# Nanobody variants against a Cytophagales RES domain-containing protein

Target, the RES domain-containing protein: MKVYRILKEPYWHDPLSVIGAEIAGGRWNPPGIGILYTSTSPALALLETMVHFPRVSYDQLPRLRLFTLDIPDGEVRWIHPDFLPADWAHPTALPITQQVLMEWLQHPVDFGLGLPSAVMDLSYNILLHPRHPLYQTITIVGEQNIALDKRLWTSS

Starting nanobody (both chains numbered sequentially): EVQLVESGGGLVQPGGSLRLSCAASGRISSRSVMGWFRQAPGQEREFVALILWGGGFTDYSDSAKGRFTISRDNAKNTVYLQMNSLKPEDTGVYFCAANNEDDPNKLYWGQGTQVTVSS

All structures and binding effects below were predicted, not measured.

## L50F and L107G

The L50F/L107G variant showed far poorer predicted binding than the starting design, the initial reference. Framework-adjacent L50 (CDR2) and L107 (CDR3) had both packed against target F83, with L107 also reaching H80. Glycine removed one of these hydrophobic side chains, but no reliable pose emerged to separate the replacements' effects.

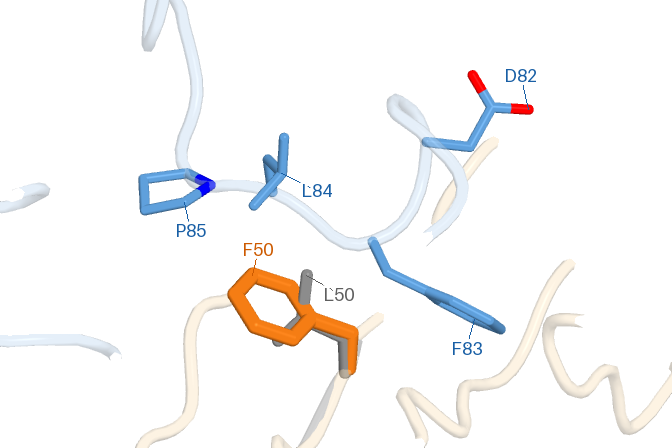
L50F superimposed on the reference pose near target F83, with the old side chain gray, the new orange and target residues blue. In every panel, a dashed line is a polar contact in that particular model; the text counts only contacts that most of the models share.

## E101N

Predicted engagement by the E101N variant persisted essentially unchanged. This CDR3 position exchanged a salt bridge with target R77 for packing on W78, while binder S30 and R31 gained polar contacts, possibly compensating. The reference was retained.

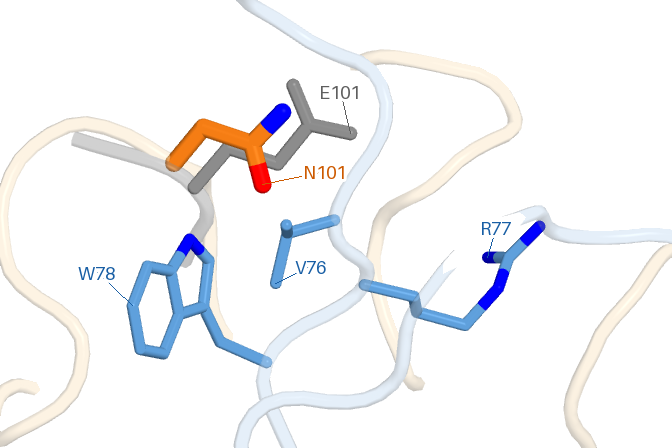
E101N beside target V76, R77 and W78.

## R31K and N99D

With R31K and N99D, the binder was predicted to hold the target far less firmly. R31 (CDR1) had formed a salt bridge with target D110, and N99 (CDR3) a hydrogen bond to the target's W78 backbone. Aspartate lacks asparagine's amide donor, a possible cause, although no dependable pose was obtained.

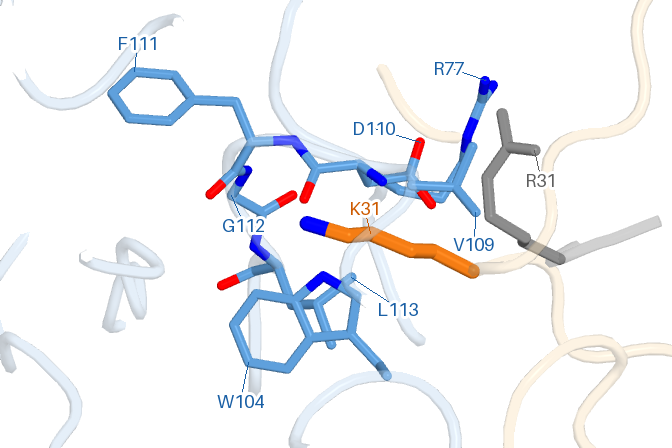
R31K overlaid on the reference pose near target R77, V109 and D110.

## L52I and N105I

Much weaker binding was computed for L52I with N105I, and the pose was unresolved. L52 (CDR2) had contacted target V100, while N105 (CDR3) had hydrogen-bonded to target H80, L122 and Y124. Isoleucine cannot form side-chain hydrogen bonds, which may have contributed.

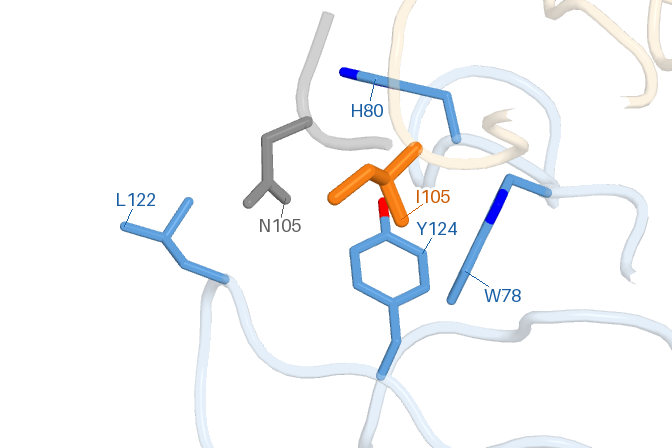
N105I overlaid on the reference pose near target H80, L122 and Y124.

## W53I and E101N

For W53I with E101N, predicted binding improved, and this variant became the reference. W53 (CDR2) had packed against target R77, I79 and L113, whereas I53 only grazed R77. N101 made no persistent contact, and binder R31 no longer lay near the like-charged target R77. Because E101N alone had been neutral, removing the bulky indole plausibly helped the binder settle differently, although W53I was not tested separately.

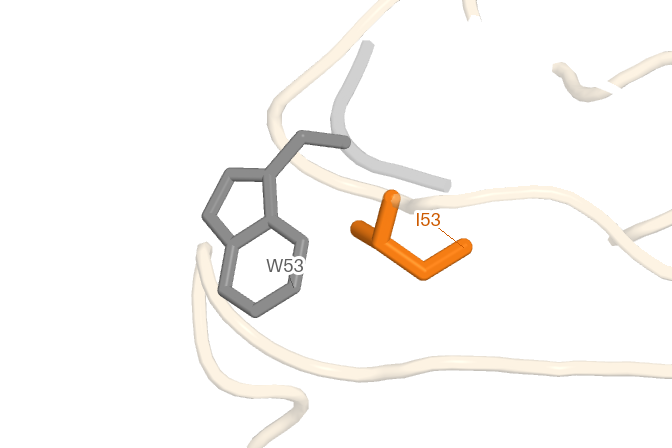
W53I, with the previous binder superimposed on the new pose and no target residue close enough to draw.

## L52F

The L52F variant showed far better predicted binding and became the reference. L52, by then resting on target R77, gave way to a ring that contacted both R77 and I79. Binder N105 also gained packing on target Y124, although R31 again approached target R77. The larger aromatic side chain probably covered part of the surface vacated by W53.

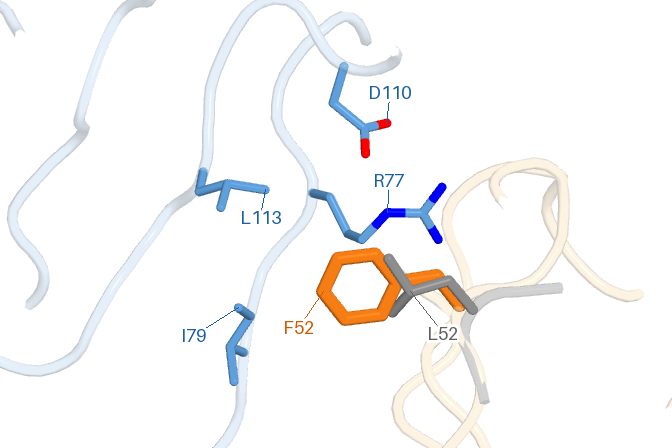
L52F among target R77, I79, D110 and L113.

## V33S and F57Y

Modelled engagement waned with V33S and F57Y, and both were discarded. In CDR1, V33 had packed on target R77 and F83, but serine kept only F83. In CDR2, Y57 preserved packing on target E103 and added a hydrogen bond to the target's V100 backbone. Lost nonpolar contact at position 33 may have outweighed that addition.

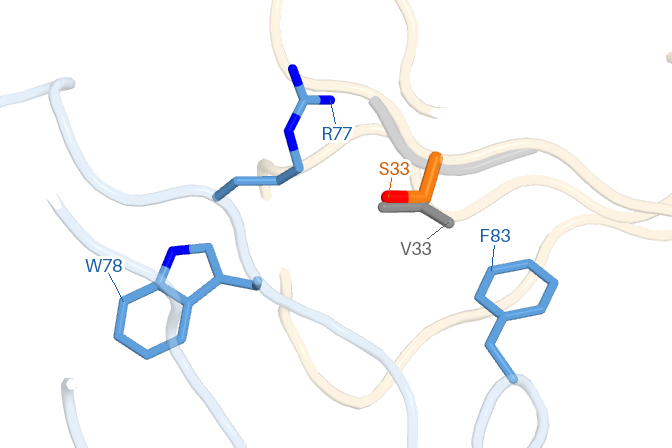
V33S near target R77, W78 and F83.

## S29N

With S29N, the binder was predicted to hold the target about as firmly. Neither side chain at this CDR1 position made a lasting contact, and small packing changes elsewhere brought no net benefit. S29 was kept.

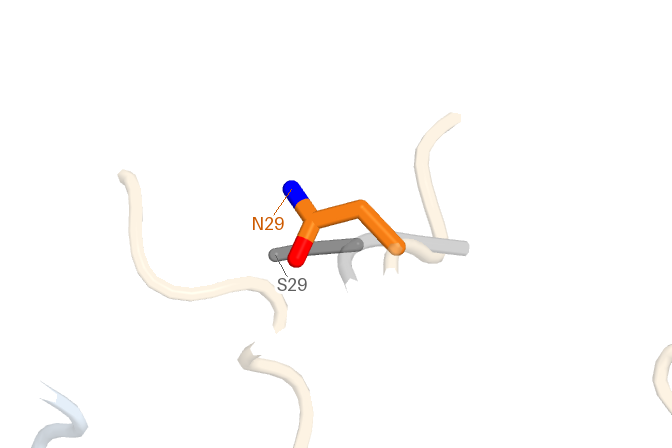
S29N, with no target residue close enough to draw.

## S32G and L50Q

Weaker binding was computed for S32G with L50Q. Glycine preserved the CDR1 backbone hydrogen bond to target R77, and Q50 still packed on target F83 while adding a hydrogen bond to its backbone. The contacts did not explain the decline, though greater loop flexibility or a polar amide against the ring could have been costly.

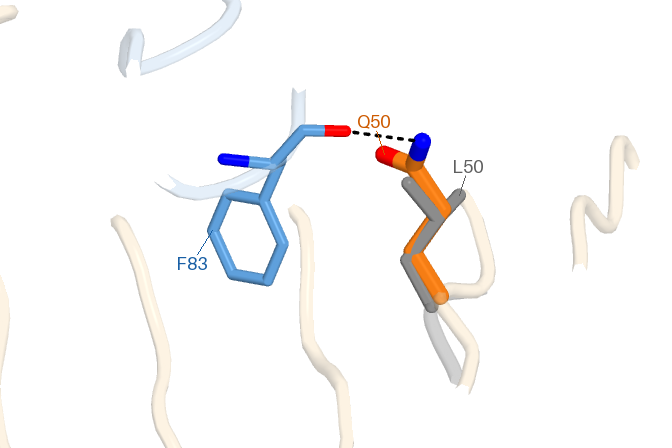
L50Q beside target F83.

## P104K and L107Y

For the CDR3 replacements P104K and L107Y, predicted binding deteriorated sharply. K104 kept proline's packing on target W78 but lost both the packing and the backbone hydrogen bond with Y124. Y107 retained leucine's contacts with target H80, D82 and F83 and added a hydrogen bond to D82. Binder N105 lost contact with target L122, suggesting that the pair disturbed the loop's fit.

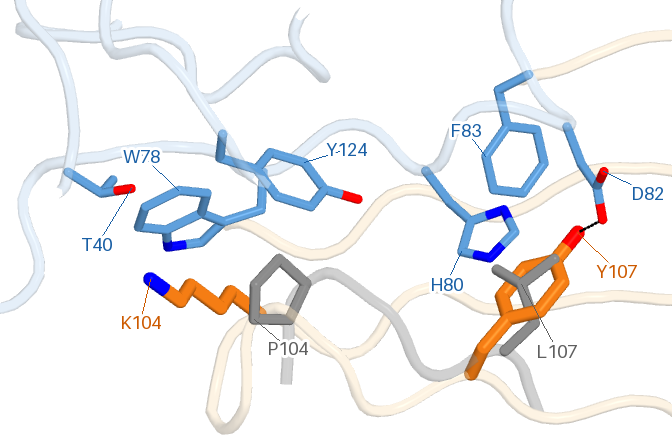
P104K and L107Y near target W78, H80, D82, F83 and Y124.

## S30L

The S30L variant showed essentially unchanged predicted binding and was not adopted. S30 (CDR1) had only brushed target R77. L30 hydrogen-bonded to it through the binder backbone, an interaction needing no particular side chain.

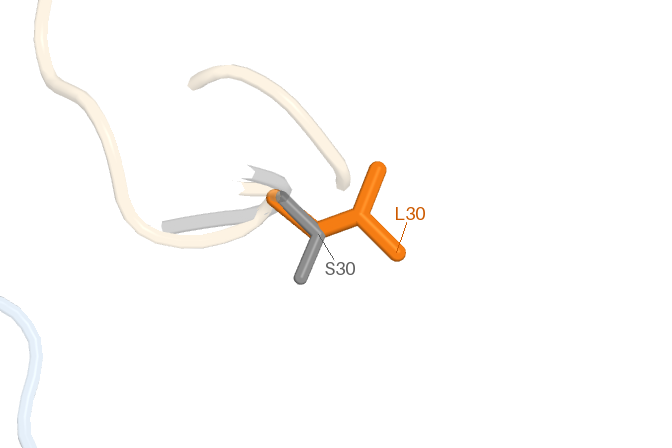
S30L, with no target residue close enough to draw.

## A97I and N105Y

Predicted engagement fell steeply with A97I and N105Y in CDR3. I97 packed on target F83, which alanine had scarcely reached. Y105 kept asparagine's packing on target L122 and Y124 and the hydrogen bond to the L122 backbone, but lost the bond to Y124. That loss, or crowding by either larger residue, may have been responsible.

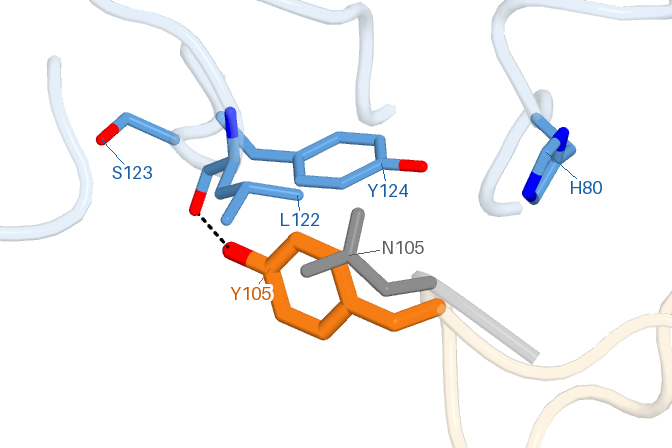
N105Y near target H80, L122, S123 and Y124.

## L50F and N101S

With L50F and N101S, the modelled binder held the target about as firmly, leaving the reference in place. F50 packed on target F83 as leucine had. N101 had hydrogen-bonded to the target backbone at V76 and W78, whereas serine only skimmed W78. Tolerance of F50 pointed toward L107G as the earlier liability, although the surrounding sequence differed.

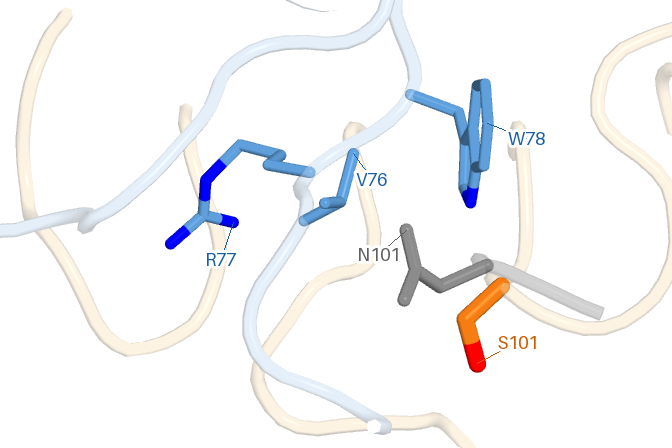
N101S beside target V76, R77 and W78.

## S30D and G35L

Far weaker binding was computed for S30D with G35L, without a credible pose. These CDR1 positions had lightly touched target R77 and F83, respectively. Position 30 had tolerated leucine, so crowding at position 35 was a plausible cause, but an effect of the new charge could not be excluded.

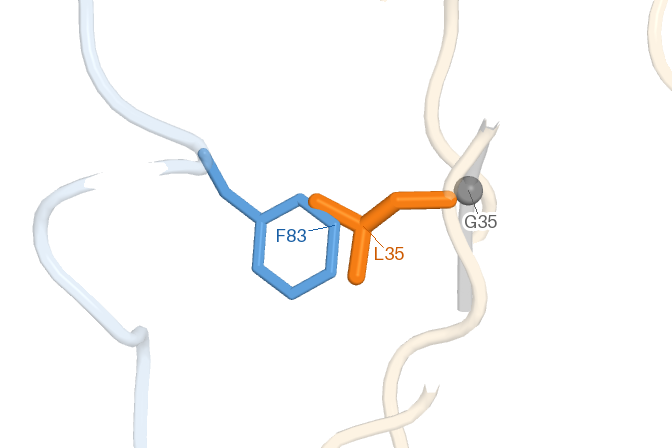
G35L overlaid on the reference pose near target F83.

## R31L and N101P

For R31L with N101P, predicted binding deteriorated greatly, and no trustworthy pose was found. Binder R31 had formed salt bridges with target E75 and D110 while lying near the like-charged R77. Leucine removed that charge, and proline at 101 both removed hydrogen-bond donors and constrained CDR3 beside target V76 and W78.

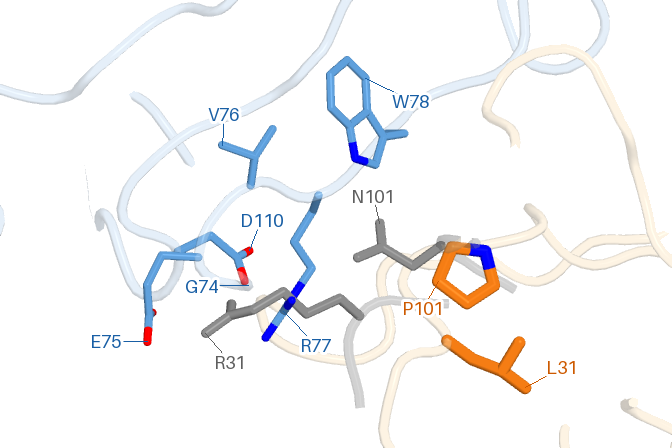
R31L and N101P near target G74 through W78 and D110.

## R31L and N100L

The R31L/N100L variant showed better predicted binding and became the reference. L31 gave up arginine's contacts, and position 100 (CDR3) had no stable contact before or after. Elsewhere, binder S32 gained a hydrogen bond to the target's W78 backbone, V33 moved from target R77 to I79, and F57 reached target L101. Relief of repulsion from R77 may have helped, but neither replacement was isolated. The result also cast suspicion on N101P in the preceding variant.

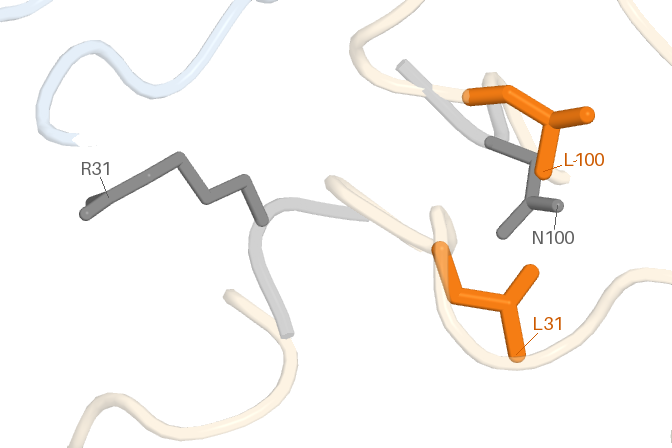
R31L and N100L, with the previous binder superimposed on the new pose and no target residue close enough to draw.

## Final design and target preferences

The best design carried R31L, L52F, W53I, N100L and E101N. Its interface was confidently modelled, and its predicted binding far exceeded that of the start.

Final sequence: EVQLVESGGGLVQPGGSLRLSCAASGRISSLSVMGWFRQAPGQEREFVALIFIGGGFTDYSDSAKGRFTISRDNAKNTVYLQMNSLKPEDTGVYFCAANLNDDPNKLYWGQGTQVTVSS

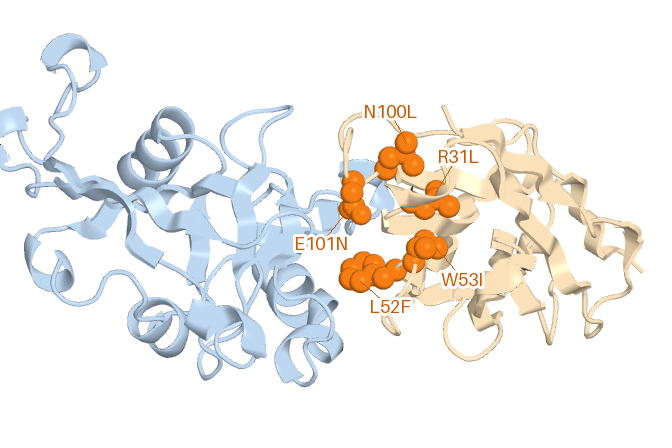
The final complex, with the target pale blue, the binder pale orange and side chains differing from the start as orange spheres.

The predictions favored hydrophobic packing around target F83 from binder V33, F37, L50 and L107. Against target R77, I79 and L113, they favored aromatic F52, the clearest single improvement, alongside the smaller I53. Binder F57 covered target L101 and E103.

Binder S32, N99 and N101 supplied hydrogen bonds to the target backbone at W78, with N99 also reaching H80. Rigid P104 and the small amide N105 fitted the patch formed by target W78, H80, L122 and Y124. Salt bridges from binder positions 31 and 101 were dispensable, and positions 29 and 30 offered little gain.

The predictions argued against polar replacements at binder 33 or 50, added bulk at 35 or 97, aspartate at 99, proline at 101, and the changes tried at 104, 105 and 107. Each of these cautions came from paired replacements and remained provisional.